Student: The target is the nickel superoxide dismutase of Chloroflexota, possibly just one domain of it.

Target sequence: MFNPIAFLKPRAAHAHCDIPCGIYDPVVAKMAAQTVQKMVLRMQNLEAPQPGAPAGERQAFANTFSRYVTVKEEHAEKCKEELRILWADYAWPNTDANDIAAKFNAALKLAGQCKQTVSMDNAEALVAACDDIATAFWATKNVEYSDPNAAARYGT

Starting minibinder: DDDEDFRQFMNLANRIARSLFDYYNYKDGEDDDYDDASPEEKRAFLDEAMDFAYDYYYDDYFNQ

Backbone model:
């Protein structure tokens, strides 16, 4: 079905704040993966109230846990979306397409697993998979990848 | 409509049930898979998760 509103929108402007078309950086996916990892950490550190605890304490745990689940799943999905954009839209010059596809398929599978689980192993593997993609991405630009602020961004 | 609201509620409840299962496995030092859990155990987690989902929707609705 044709959407005439989409037809009328300026195609040259991909972002409201004048972000140029064709700018790519794997860190966007990695930040979403780190948010998944942080929510897993927060859930694992959350203490369930004892049986028979006052209703207010049980309700507070339920609300906080549910919010952590929701944020984790939203960011696992955001990670997948950012990975799909990078895979589909960047040219990946001078690379083996099978090698690139393997990296993206591994990361997308891990993001899906992170959405369905509360697993630090899966979350750490997802972040590592994002680093593998970032290494390959920056190599196409003759840049040695590092993310020196990753630990500070993640926090404690 | 009421059918869509119920589907969204149950979708949230099911996601919370899986997460609660993993949470308690972590706290108990277990590595069980939710998909391999017995139907009785899945029902127990879903029942608790439905209470969580109700509280989440109620809180979100009234904290506009």
């Amino acid at each position: 079905m044709f959407n005439p509103i989409a037809f009328l929108k300026p195609r040259a402007a991909h972002a409201h704040c004048d972000i140029p078309c064709g700018i790519y950086d794997p860190v966007v996916a990695k930040m979403a993966a780190q948010t998944v990892q942080k929510m897993v950490l927060r859930m694992q550190n959350l203490e369930a109230p004892q049986p028979g605890a006052p209703a207010g304490e049980r309700q507070a745990f339920a609300n906080t846990f549910s919010r952590y689940v929701t944020v984790k799943e939203e960011h696992a999905e955001k990670c997948k979306e950012e990975l799909r954009i990078l895979w589909a839209d960047y040219a990946w010059p001078n690379t083996d397409a099978n090698d690139i596809a393997a990296k993206f398929n591994a990361a997308l599978k891990l993001a899906g697993q992170c959405k369905q689980t509360v697993s630090m192993d899966n979350a750490e593997a997802l972040v590592a998979a994002c680093d593998d993609i970032a290494t390959a991405f920056w190599a196409t630009k003759n840049v040695e990848y590092s993310d020196p602020n990753a630990a500070a961004r993640y926090g404690t | 409509d009421d059918d869509e609201d119920f589907r969204q509620f149950m979708n949230l409840a099911n996601r919370i049930a899986r997460s609660l299962f993993d949470y308690y496995n972590y706290k108990d030092g277990e590595d069980d898979d939710y998909d391999d859990a017995s139907p009785e155990e899945k029902r127990a987690f879903l029942d608790e998760a439905m209470d969580f989902a109700y509280d989440y929707y109620y809180d979100d609705y009234f904290n506009q």

Tutor: Every structure and outcome here is a computed prediction, not a laboratory measurement.

Student: The first trial is I16→L + S19→N + L20→I + Y26→R in the binder. What happens?

Tutor: On the binder's first helix, S19 and L20 rest against target F65, I16 grazes F65 and S66, and Y26 meets Q44. The result is a large predicted loss, with no reliable binding pose. Reshaping the surface around F65 may spoil the fit, but no single substitution can be blamed.

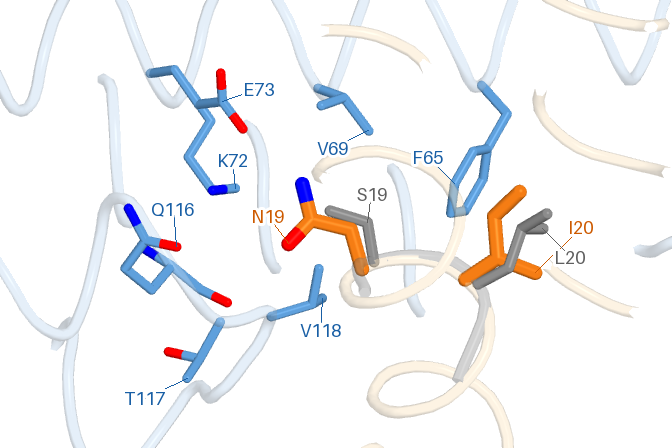
L20→I and S19→N overlaid on the earlier pose near target F65 and V69, with old side chains gray, new ones orange and target residues blue. The close-ups each come from a single predicted structure, whose polar contacts are dashed; the discussion ignores those that don't recur across predictions.

Student: What about D55→E?

Tutor: D55, on the second helix, only brushes target Q59 and A62. This is a predicted gain and becomes the running best. E55 packs against both, and its backbone hydrogen-bonds to target N63. The extra methylene probably supplies reach while keeping the charge.

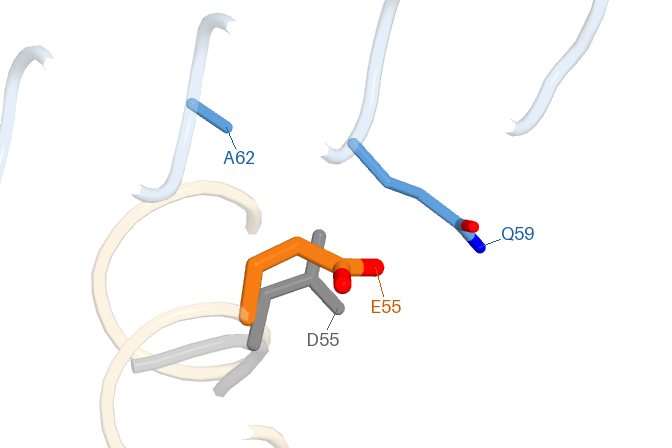
D55→E beside target Q59 and A62.

Student: And L20→Q + Y26→M + K27→E + Y56→H?

Tutor: L20 contacts target F65, Y26 contacts Q44, and Y56 lies on S66 and R67. K27 hydrogen-bonds to the backbone of target Q44 and L46 and forms a salt bridge with E47. The predicted loss is large, and the pose becomes uncertain. Putting an acid beside E47 and a polar group against F65 could both contribute.

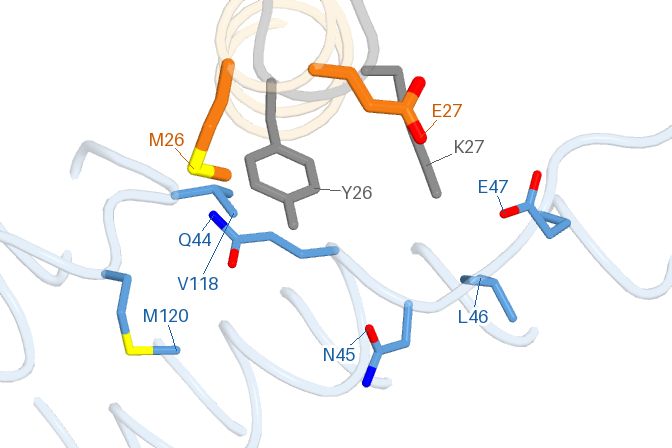
K27→E and Y26→M overlaid on the earlier pose near target Q44, L46 and E47.

Student: How does R15→E + L20→D + Y24→L + D60→P fare?

Tutor: R15 forms a salt bridge with target E73, L20 sits on F65, Y24 skims A48, and D60 has no lasting contact. A large predicted loss follows, without a dependable pose. Possible causes include repulsion from E73, a charge against F65, and proline disrupting the second helix.

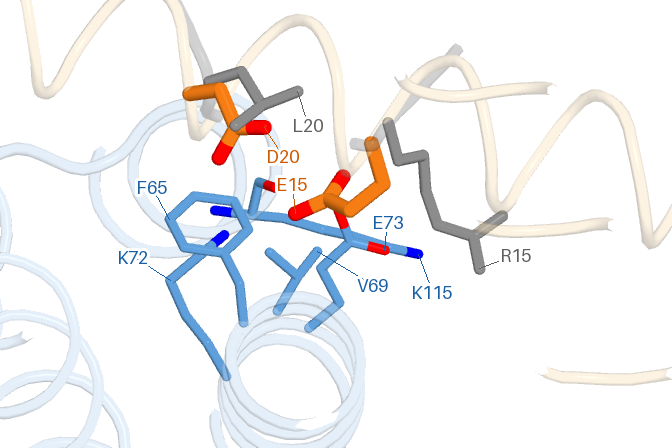
R15→E and L20→D overlaid on the earlier pose near target E73 and F65.

Student: What comes of Y26→N + F52→P + A53→Y + D59→E?

Tutor: Y26 touches target Q44, F52 covers F61, A62 and F65, and A53 grazes S66. D59 hydrogen-bonds to target N63 and pairs with R67. They bring a large predicted loss, and no convincing complex forms. Proline at 52 is a plausible culprit, removing both an aromatic ring and a backbone hydrogen-bond donor, though it isn't tested alone.

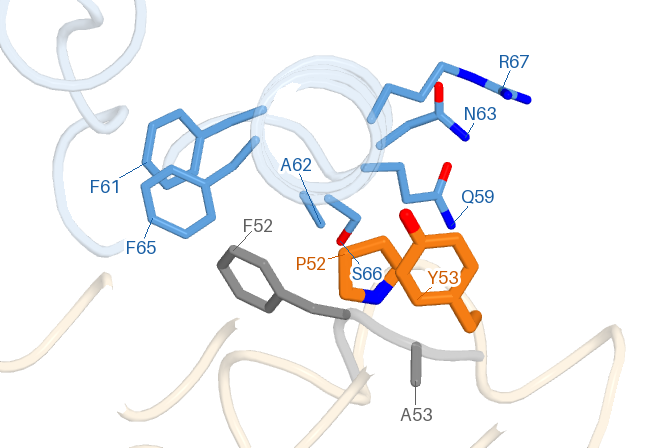
F52→P and A53→Y overlaid on the earlier pose near target F61, A62, F65 and S66.

Student: And I16→V?

Tutor: In the running best, I16 packs against target S66. Shortening it is a predicted loss. V16 touches F65 instead, and binder D59 loses its hydrogen bond to target N63, so the smaller side chain may shift how this design sits.

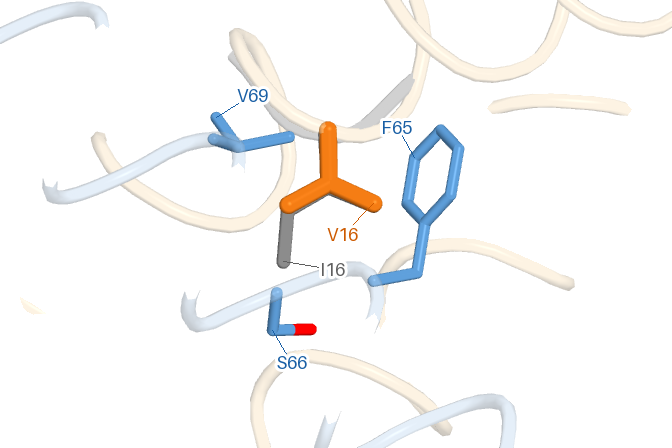
I16→V near target F65, S66 and V69.

Student: What does R15→A + Y23→F + K27→R + F52→L do?

Tutor: R15 pairs with target E73, K27 holds the Q44 and L46 backbone and E47, and F52 covers F61, A62 and F65. Y23 nestles among target M43, L46, A48, F61 and F65, hydrogen-bonding to the backbone of L46 and A48. The set is a large predicted loss, leaving no trustworthy pose. Phenylalanine lacks the hydroxyl that probably ties Y23 to that loop, but the other substitutions may matter too.

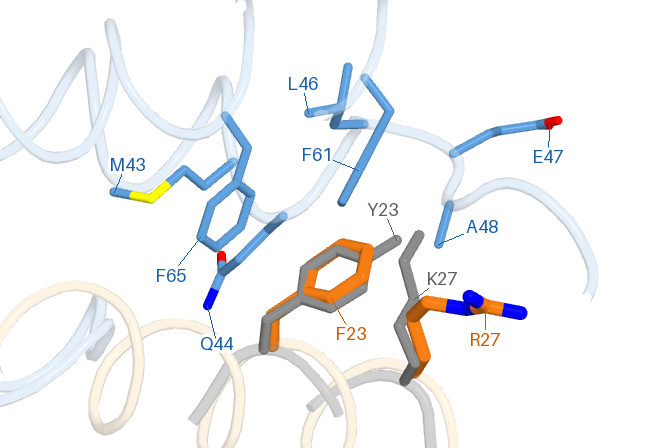
Y23→F and K27→R near target M43, L46, E47 and A48.

Student: How about S19→D + A53→L + Y56→F + D60→E?

Tutor: S19 touches target F65, A53 brushes S66, Y56 lies on S66 and R67, and D60 has no regular partner. This comes out as a predicted loss. D19 packs on target F65, V69 and V118 and pairs with K72, though close to the like-charged E73, while E60 pairs with R67. However, L53 makes no stable contact, and binder residues 16 and 56 both leave target S66. That lost packing may outweigh the new salt bridges.

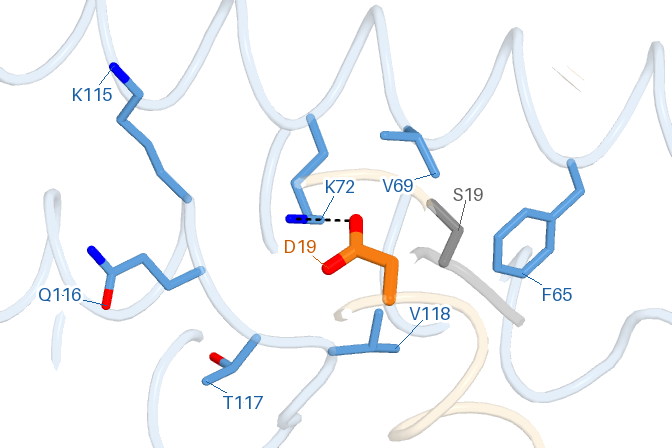
S19→D near target F65, V69, K72 and V118.

Student: What if R15→A is made alone?

Tutor: R15 packs against target E73 and forms a salt bridge with it. Replacing it yields a predicted gain and a new running best. A15 only grazes V69 and E73, so the contacts don't explain the gain. Perhaps alanine's preference for helices is worth more than an ion pair with a long, flexible side chain. The earlier loss involving R15→A therefore probably comes from its companions.

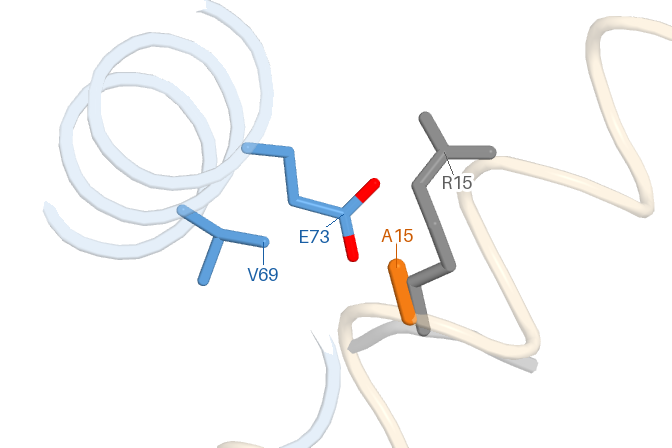
R15→A near target V69 and E73.

Student: And I16→V + S19→D + D59→N + D60→K?

Tutor: I16 now contacts target F65, S66 and V69, S19 touches F65, D59 hydrogen-bonds to N63, and D60 remains free. Together they give a predicted gain, and all are carried forward. V16 keeps isoleucine's contacts. D19 adds packing on target V69 and V118 and a salt bridge to K72, again near E73. N59 touches N63 without the hydrogen bond, and K60 has no steady partner. Credit can't be assigned, but since I16→V alone loses in an earlier design, its context appears to matter.

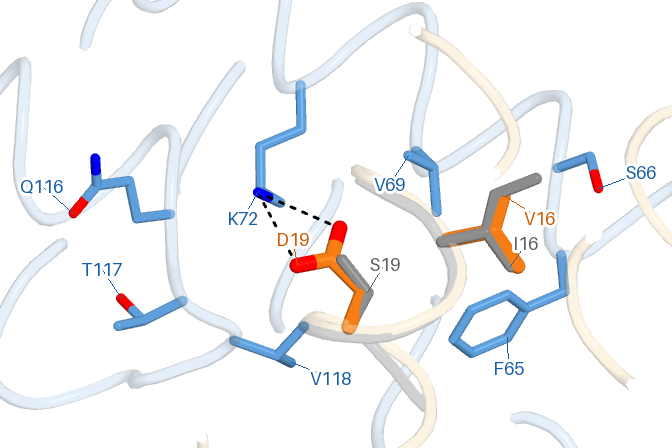
S19→D and I16→V near target F65, S66, V69 and K72.

Student: What happens with the reversal D19→S?

Tutor: D19 lies against target F65, V69 and V118, between K72 and E73. The prediction is essentially unchanged, and the running best keeps D19. Serine retains only F65, and binder A15 loses its contact with target E73. Attraction to K72 may be offset by repulsion from E73, and aspartate seems unlikely to explain the preceding gain by itself.

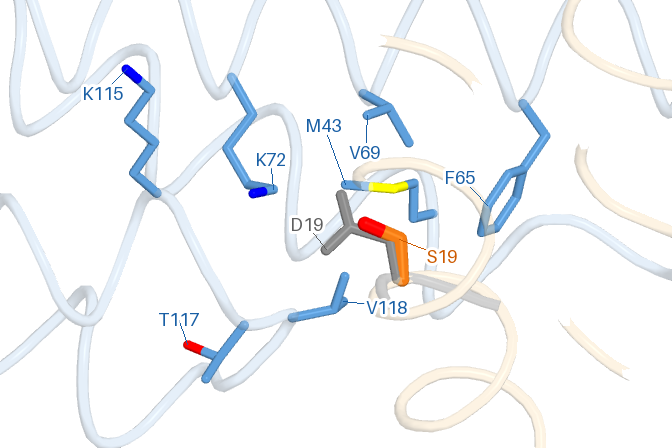
D19→S near target F65, V69, K72 and V118.

Student: And E55→D?

Tutor: E55 packs against target Q59 and A62. Going back produces a predicted loss. D55 hardly reaches them, and binder F52 loses a backbone hydrogen bond to target S66, although binder N59 gains one to N63. Glutamate is now favored in both directions, which supports the idea that length matters here.

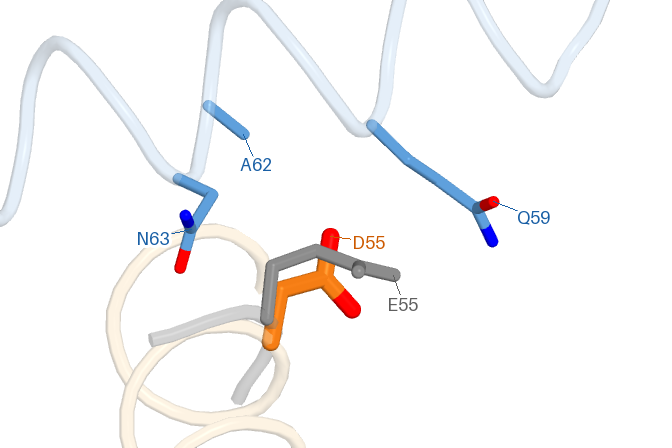
E55→D near target Q59, A62 and N63.

Student: How does F52→L do by itself?

Tutor: F52 covers target F61, A62 and F65, with its backbone bonded to S66. Leucine registers a predicted loss. It keeps everything except the F61 contact, suggesting that hydrophobicity isn't enough and that the broader ring is needed to span both target phenylalanines.

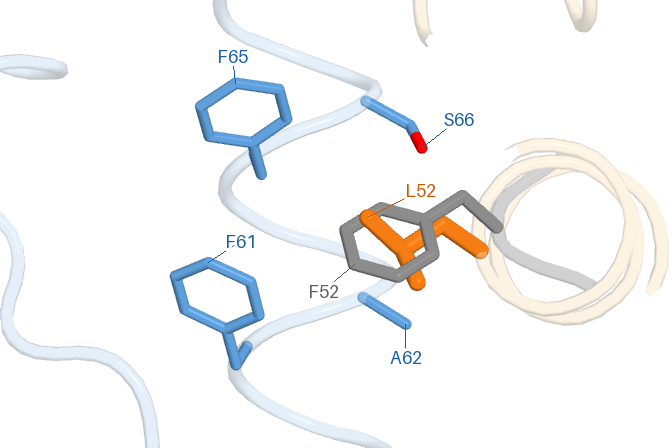
F52→L near target F61, A62, F65 and S66.

Student: What about D19→I?

Tutor: D19 contacts target F65, V69 and V118 and pairs with K72. Here the predicted loss is large, with no credible pose. Losing the salt bridge is an unlikely explanation, since serine does without it. More likely, a bulky, beta-branched side chain crowds the site despite its hydrophobic neighbors.

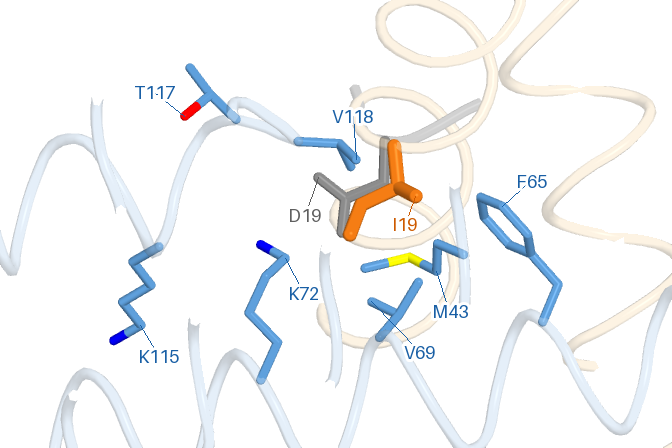
D19→I overlaid on the earlier pose near target F65, V69, K72 and V118.

Student: And Y23→H + K27→I + F52→L + Y56→A?

Tutor: Y23 and K27 grip the target's loop around E47, F52 spans F61 to F65, and Y56 rests on S66, R67 and T70. The combination suffers a large predicted loss, and its placement is unresolved. F52→L already costs something alone, and the others probably compound that by shrinking aromatic surfaces and removing the salt bridge to E47.

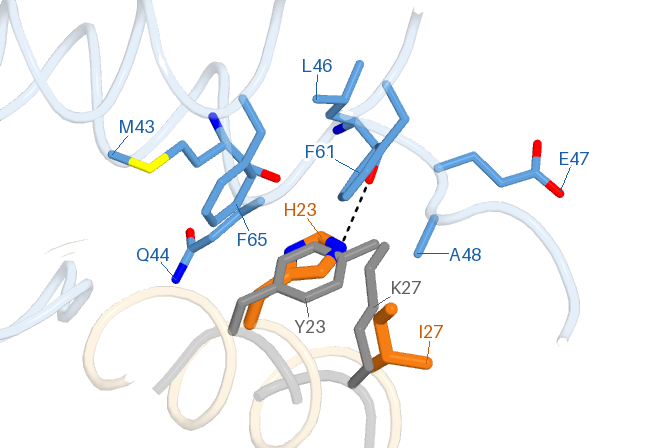
Y23→H and K27→I near target L46, E47, A48 and F61.

Student: What does Y56→F do alone?

Tutor: Y56 lies across target S66, R67 and T70. There is no appreciable predicted change, so tyrosine stays. F56 keeps the same contacts, implying that the hydroxyl adds little in this design.

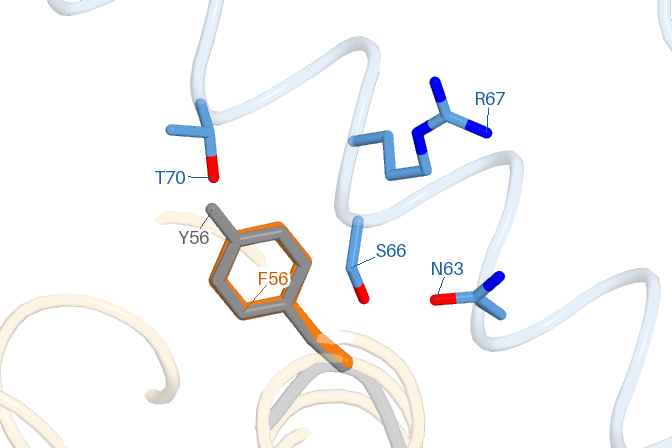
Y56→F near target S66, R67 and T70.

Student: Which design is best overall?

Tutor: The one carrying R15→A + I16→V + S19→D + D55→E + D59→N + D60→K. It shows a large predicted gain over the start, with a confidently modelled interface.

Its sequence: DDDEDFRQFMNLANAVARDLFDYYNYKDGEDDDYDDASPEEKRAFLDEAMDFAYEYYYNKYFNQ

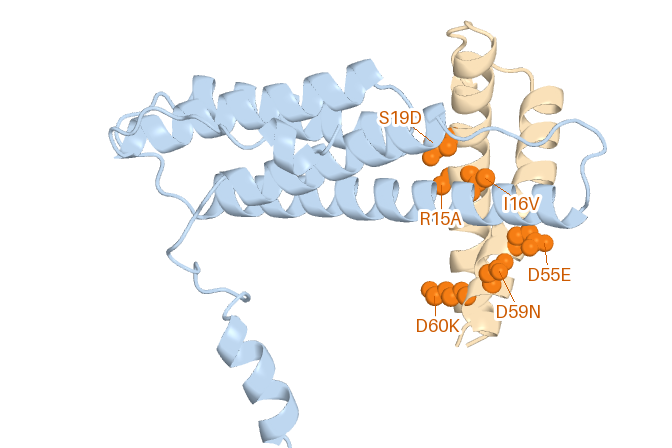
The final complex, with the target pale blue, the binder pale orange and side chains that differ from the start as orange spheres.

Student: So what does this target want from a binder?

Tutor: The predictions favor hydrophobic packing around target F65 and F61, supplied by binder V16, L20, Y23 and F52, with phenylalanine preferred to leucine at 52. Binder Y23 and K27 hold the target's Q44 to A48 stretch through hydrogen bonds and a salt bridge, Y26 lies on Q44, and D22 meets T117 and V118. Positions 20, 23, 26 and 27 change only in groups, so keeping them is prudent rather than proven, and 22 is untested.

Elsewhere on the binder, the predictions favor glutamate's reach at 55, alanine over arginine at 15, and a small polar residue at 19, while either tyrosine or phenylalanine serves at 56. They argue against isoleucine at 19 and, less directly, against helical prolines, polar residues at 20 and an acid facing target E47. They also suggest that a salt bridge is no guarantee of a better design.